Side-chain swaps in a nanobody against a bacteriophage protein

The target was a bacteriophage protein, or possibly one domain of it: MNVVPITGRRPEEHPKATHLPLCTVLTPELARCLEAVNSATRALRQARIPIEQTSVLDRRLFIREEDSLRLHRHFRKAIRGIRQTTYGMVTVHVVSLLDVDVAWTTPVKEQDQ

The starting nanobody, numbered sequentially along its chain, was: QVQLVESGGGLVQAGGSLRLSCAASERTSSIIAMGWFRQAPGKEREFVAAIGRSGRATDYADSVKGRFTISRDNNKNTISLQMNSLKPEDTAVYYCAALVFEIVGGEQRIDWHWGQGTQVTVSS

In silico complex, binder last:
């Protein structure tokens, strides 16, 4: 029976309290992560920087290496926490801005220094 | 204290080509990218193109995409800007620039450092 009265408020507080297929629980931490990610996503898209992958819980947006200079050009004053870590044949570059991390990867080269 | 030496400016007819070059006096890991800005009389300095340390990351202003190509010399700390299909509105002083990451007093700083500039004039 898929008939769902929009209302019909009963003492049992309709559809949201219990089990759900559609109920979403939003902790304050998750809400802050979502807000930061959505805000940073809008800013990057305004600068025409495509986002390849988003990790909401890690507050991390992945971009292409080829767009990293556009990131630096448009967000130079806001970028913090510049760092990199090499894992085998790949170096992960990470910067912090707009309350998120933005990351991209490069292959390892002899002249990486 | 990066020193940038530009060359290749001059006068050219519309539709023509020029090639600018820039050499950096210092090869340091603190240089994230090198590139070009330009400034026409009475206008703000505007971004033209940049290229990253590896040569794989590039960025261009929309007004020059498809006409200008930035490149990096593998054996030297030198970049070039090939400017094709030049238009009178490309007339400007072209500045070589280096995007430098520094830590000053414990604080990270990223800023452009500039060369002296070279005049490019495109006649109609």
């Amino acid at each position: 029976m898929n008939v769902v009265p929009i209302t019909g408020r009963r003492p049992e507080e309709h559809p949201k309290a219990t089990h759900l297929p559609l109920c979403t629980v939003l902790t304050p931490e998750l809400a802050r992560c979502l807000e930061a990610v959505n805000s940073a996503t809008r800013a990057l898209r305004q600068a025409r920087i495509p986002i390849e992958q988003t990790s909401v819980l890690d507050r991390r947006l992945f971009i292409r290496e080829e767009d990293s200079l556009r990131l630096h050009r448009h967000f130079r004053k806001a970028i913090r926490g510049i760092r990199q870590t090499t894992y085998g044949m790949v170096t992960v570059h990470v910067v912090s801005l707009l309350d998120v991390d933005v990351a991209w990867t490069t292959p390892v080269k002899e002249q990486d220094q | 204290q990066v020193q940038l030496v530009e060359s290749g400016g001059g006068l050219v007819q519309a539709g023509g080509s020029l090639r600018l070059s820039c050499a950096a006096s210092e090869r340091t890991s603190s240089i994230i990218a090198m590139g070009w800005f330009r400034q026409a009389p009475g206008k703000e300095r505007e971004f033209v193109a940049a290229i990253g340390r590896s040569g794989r990351a590039t960025d261009y202003a929309d007004s020059v995409k498809g006409r200008f190509t930035i490149s990096r010399d593998n054996n030297k700390n030198t970049i070039s800007l090939q400017m094709n299909s030049l238009k009178p509105e490309d007339t400007a002083v072209y500045y070589c620039a280096a995007l430098v990451f520094e830590i000053v007093g414990g604080e990270q700083r990223i800023d452009w450092h500039w060369g002296q500039g070279t005049q490019v004039t495109v006649s109609s």

All structures and binding effects here are computed predictions that experiments would have to confirm.

Round 1 combined Ala50→Tyr in CDR2, where alanine grazed target Leu69, with Asp111→Tyr in CDR3, where aspartate formed a salt bridge with target Arg76. The pair was predicted to destabilize the complex greatly. No reliable pose emerged, though added bulk or the lost charge may have been responsible.

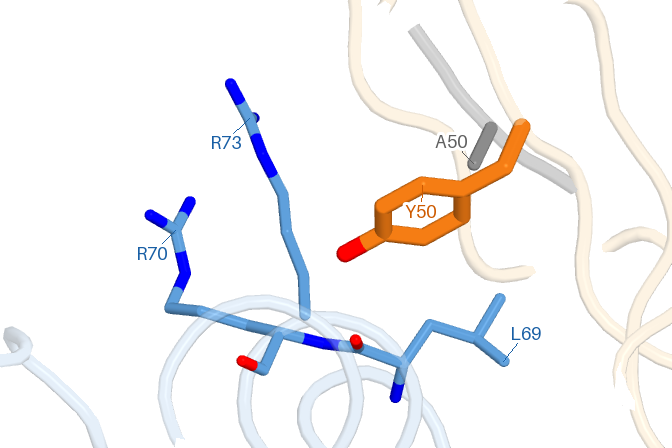
Ala50→Tyr near target Leu69, Arg70 and Arg73, with the old side chain gray, the new one orange and target residues blue. The close-ups each come from a single predicted structure, whose polar contacts are dashed; the text follows the consensus of the predictions, so the two can differ.

Round 2 tried Arg56→Phe and Asp59→Glu in CDR2. Arg56 had paired with target Glu65 and touched Pro107, while Asp59 had bridged target Arg70 and Arg73. A large predicted destabilization followed. The binder could not be placed confidently, perhaps because phenylalanine cannot form a salt bridge.

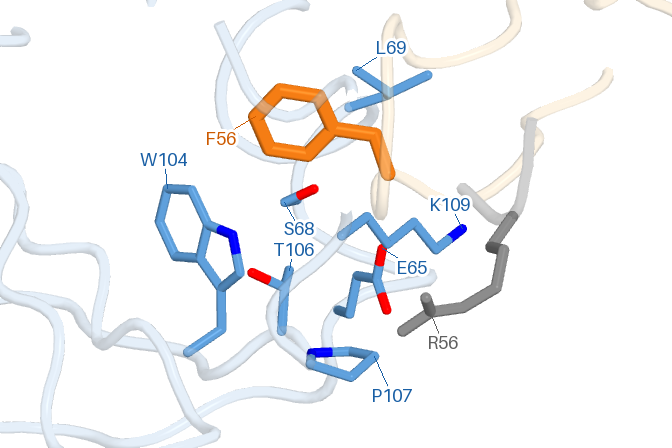
Arg56→Phe, overlaid on the earlier pose, near target Glu65 and Pro107.

Round 3 made Ala50→Lys, beside target Leu69, and Phe101→Val in CDR3, where the ring lay against target Ile82. These swaps were predicted to destabilize the complex severely. The pose was uncertain, but lysine may have been repelled by nearby target arginines, and valine may have fallen short of Ile82.

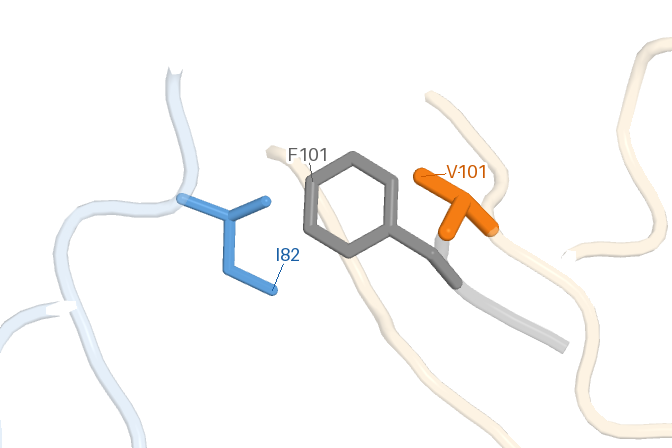
Phe101→Val, overlaid on the earlier pose, beside target Ile82.

In round 4, Ala33→Phe changed a CDR1 contact with target Leu69, and Arg56→Lys changed the partner of target Glu65. The complex was predicted to be less stable. Without a dependable pose, a crowded ring could not be distinguished from a poorer salt bridge as the cause.

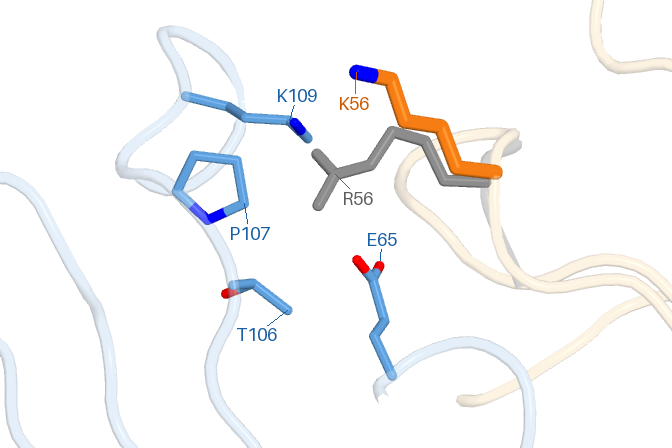
Arg56→Lys near target Glu65 and Pro107.

Round 5 paired Ala33→Met, at target Leu69, with Leu99→Tyr in CDR3, where leucine rested on target His72. Together they were predicted to stabilize the complex greatly, giving the best design so far. Met33 kept the Leu69 contact, while Tyr99 hydrogen-bonded to His72, including its backbone, and reached target Arg76. The longer side chains probably filled space along this helix, although their contributions were not separated.

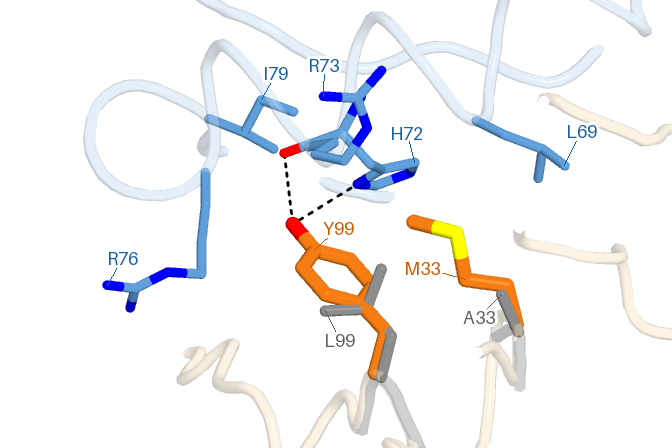
Leu99→Tyr and Ala33→Met against target Leu69, His72, Arg73 and Arg76.

Round 6 added Phe101→Tyr, at target Ile82, and Trp112→Val, where the CDR3 tryptophan only brushed target Arg76. Predicted stability rose, and both swaps were kept. Tyr101 still met Ile82, Val112 settled against Arg76, and Met33 reached target Arg73. The smaller valine may have allowed a closer fit, even though Tyr99 lost its contacts with target His72.

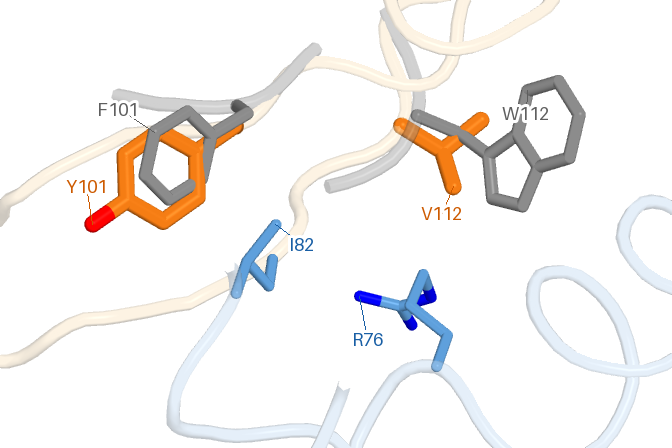
Phe101→Tyr and Trp112→Val with target Ile82 and Arg76.

Round 7 tested Asp59→Glu and Tyr99→Phe. The aspartate had bridged target Arg70 and Arg73, and the tyrosine had lain against target Arg73 and Arg76. The swaps were predicted to destabilize the complex. Both new residues kept those partners, so their contacts did not explain the decline, though Met33 lost target Arg73 and Gln108 lost packing against target Gly81.

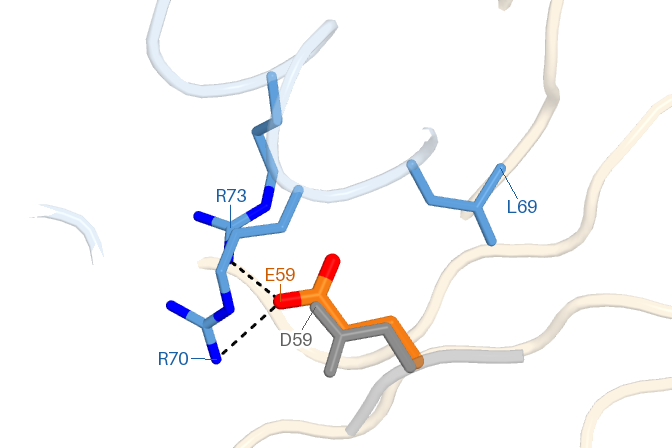
Asp59→Glu near target Leu69, Arg70 and Arg73.

Round 8 made Ala57→Leu in CDR2, where alanine touched target Glu65, Glu66 and Leu69, and Tyr99→Asn, at target Arg73 and Arg76. The prediction was a much less stable complex. No trustworthy pose was found. Leucine may have been too long, or asparagine too small to replace the ring.

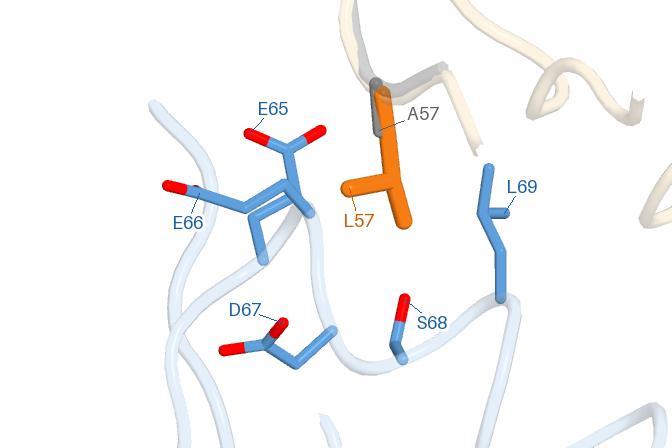
Ala57→Leu, overlaid on the earlier pose, near target Glu65, Glu66 and Leu69.

Round 9 combined Arg56→Val, replacing the partner of target Glu65 and Pro107, with Ala57→Arg, beside target Glu65, Glu66 and Leu69. This was predicted to destabilize the complex sharply. Arg57 took over the Glu65 salt bridge and Val56 touched target Glu110, but the pose shifted and Asp59 stopped packing against target Arg70. Moving the charge along by one residue apparently disturbed the fit.

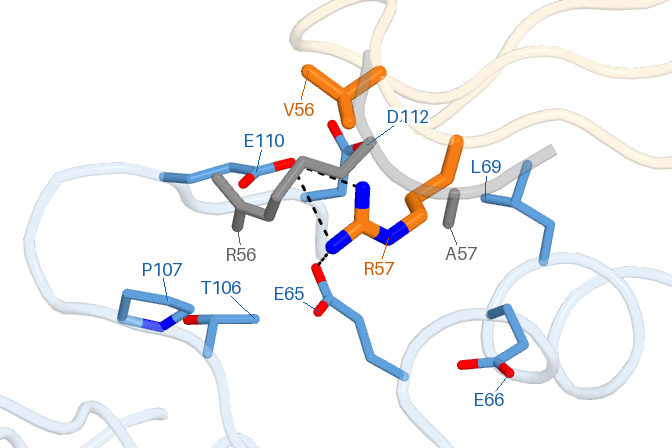
Ala57→Arg and Arg56→Val near target Glu65, Leu69 and Glu110.

In round 10, Asp59→Ala removed the acid facing target Arg70 and Arg73, and Gln108→Glu altered a CDR3 residue hydrogen-bonded to the backbone of target Gly81. Predicted stability fell steeply. The binder's position was unresolved, but losing the salt bridges was a plausible cause.

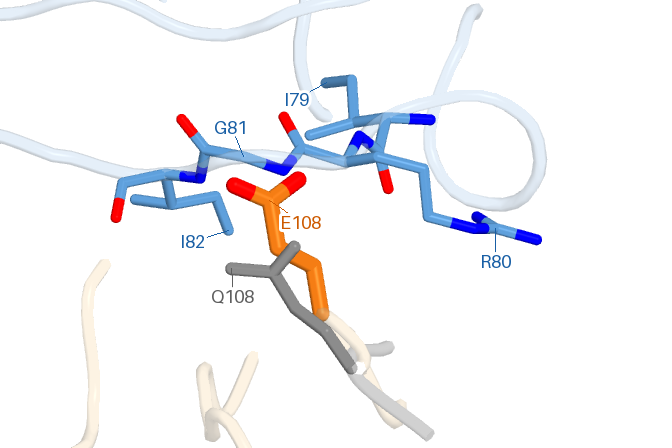
Gln108→Glu, overlaid on the earlier pose, near target Arg80, Gly81 and Ile82.

Round 11 tried Ile32→Asn in CDR1, where isoleucine touched target His72, and Asp111→Thr, where aspartate by then barely reached target Arg76. Predicted stability was essentially unchanged, and neither swap was kept. Thr111 stayed marginal, Asn32 and Tyr101 hydrogen-bonded to His72, and Gln108 let go of target Gly81. Gains and losses may have cancelled.

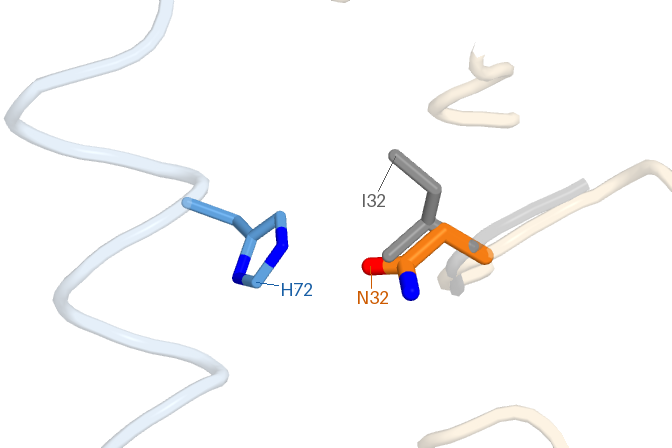
Ile32→Asn beside target His72.

Round 12 made Ala57→Val, at target Glu65, Glu66 and Leu69, and Ile110→Val in CDR3. Ile110 had touched target Arg76, Ile79 and Ile82, with a backbone hydrogen bond to Arg76. The pair was predicted to stabilize the complex and became the best design so far. Val57 kept the same partners. Val110 gave up Ile82 and the hydrogen bond but reached target His72, to which Tyr101 now hydrogen-bonded, while Gln108 moved from target Gly81 to Ile82. Slight trimming may have let CDR3 reseat, though Val57 could also have helped.

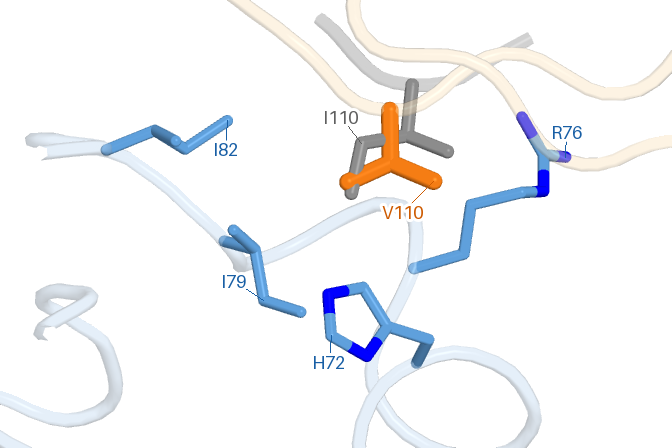
Ile110→Val among target His72, Arg76, Ile79 and Ile82.

Round 13 tested Ile32→Thr and Tyr101→Phe. Both old residues touched target His72, the tyrosine also hydrogen-bonding to it and contacting target Ile82. A large destabilization was predicted. Thr32 hardly reached His72, and Phe101 kept its packing without the hydrogen bond. A looser hold on the histidine probably outweighed new backbone hydrogen bonds elsewhere in CDR3.

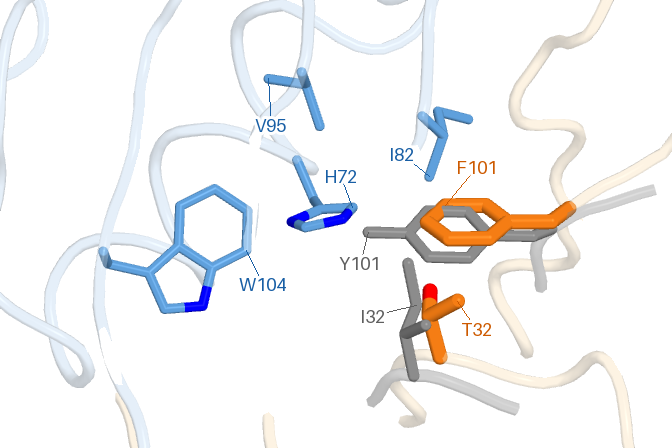
Tyr101→Phe and Ile32→Thr near target His72 and Ile82.

Round 14 paired Met33→Leu with Tyr99→Leu. Methionine had spanned target Leu69, His72 and Arg73, and tyrosine had covered target Arg73 and Arg76. The complex was predicted to be far less stable. Leu33 touched only Leu69, Leu99 touched only His72, and Asp111 lost its salt bridge to Arg76. The leucines seemed too short to cover the helix.

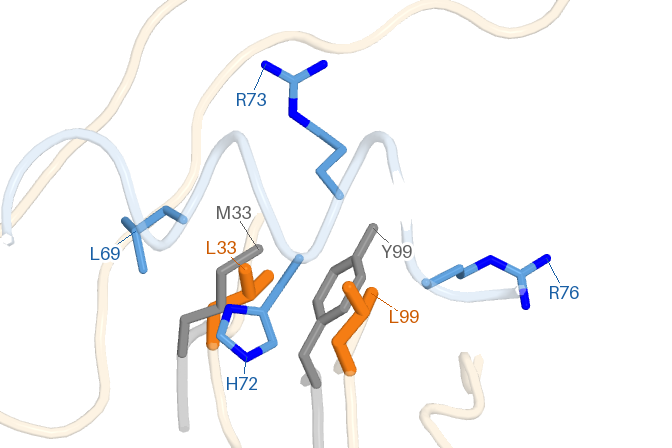
Tyr99→Leu and Met33→Leu against target Leu69, His72, Arg73 and Arg76.

Round 15 combined Met33→Ile, at target Leu69, His72 and Arg73, with Gly52→Phe in CDR2, where glycine skimmed Leu69. These were predicted to destabilize the complex markedly. Both new residues packed against Leu69 and His72, but Ile33 and framework Phe37 missed Arg73, and framework Asp62 lost its salt bridge to target Arg48. The added ring may have wedged the framework away.

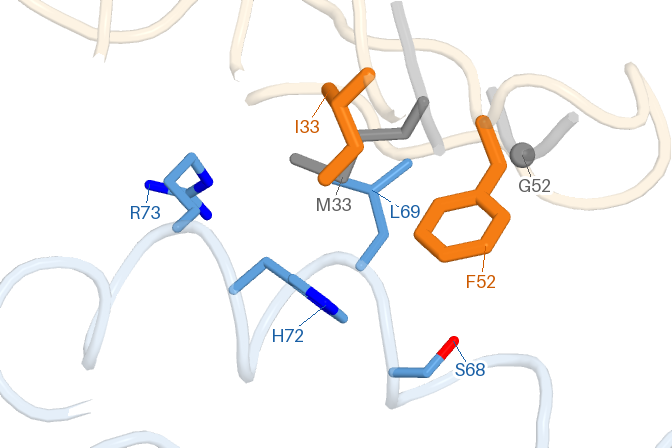
Met33→Ile and Gly52→Phe near target Leu69, His72 and Arg73.

Round 16 brought together Ala50→Lys, next to target Leu69, and Tyr99→Phe, at target Arg73 and Arg76. Predicted stability dropped heavily, and no credible pose remained. Tyr99→Phe had retained a pose in round 7, which cast suspicion on the lysine.

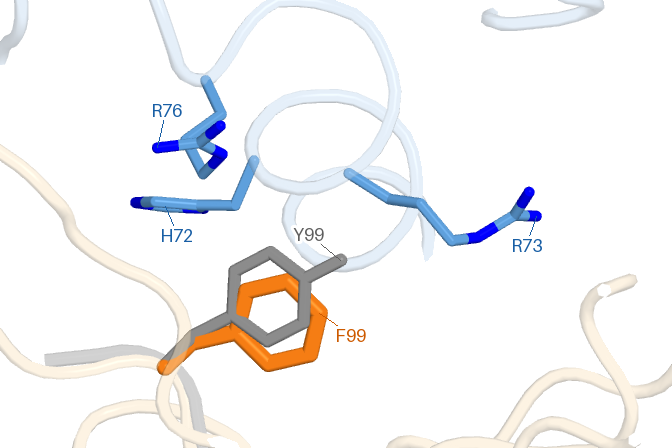
Tyr99→Phe, overlaid on the earlier pose, near target His72, Arg73 and Arg76.

The best design overall came from round 12 and carried Ala33→Met, Ala57→Val, Leu99→Tyr, Phe101→Tyr, Ile110→Val and Trp112→Val. Its interface was modelled confidently, and its complex was predicted to be far more stable than the starting one.

Its sequence was: QVQLVESGGGLVQAGGSLRLSCAASERTSSIIMMGWFRQAPGKEREFVAAIGRSGRVTDYADSVKGRFTISRDNNKNTISLQMNSLKPEDTAVYYCAAYVYEIVGGEQRVDVHWGQGTQVTVSS

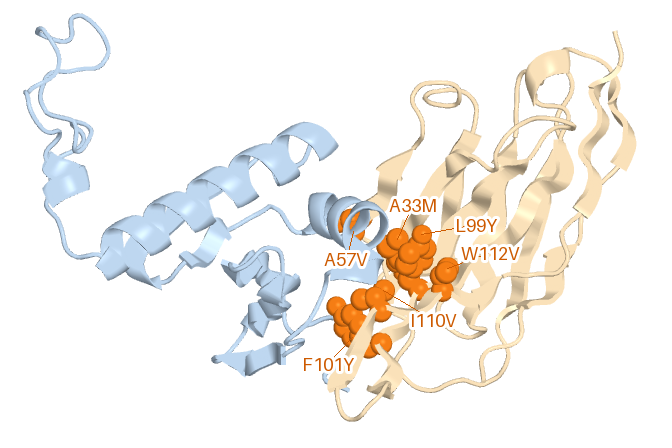
The whole final complex, with the target pale blue, the binder pale orange and side chains that differ from the start as orange spheres.

The predictions favored a binder that covered target Leu69, His72, Arg73 and Arg76 and reached Ile79 and Ile82. On the binder, that meant a long, flexible methionine at 33, tyrosines at 99 and 101, and compact valines at 57, 110 and 112. They also favored complementary charges, with Arg56 facing target Glu65 and Glu110, Asp59 facing target Arg70 and Arg73, and Asp62 facing target Arg48. The changes to avoid were large side chains at binder positions 50 and 52, long ones at 57, smaller ones at 99 and 101, and replacement of Arg56 or Asp59. Because every swap was made in a pair, these single-position preferences remained inferences.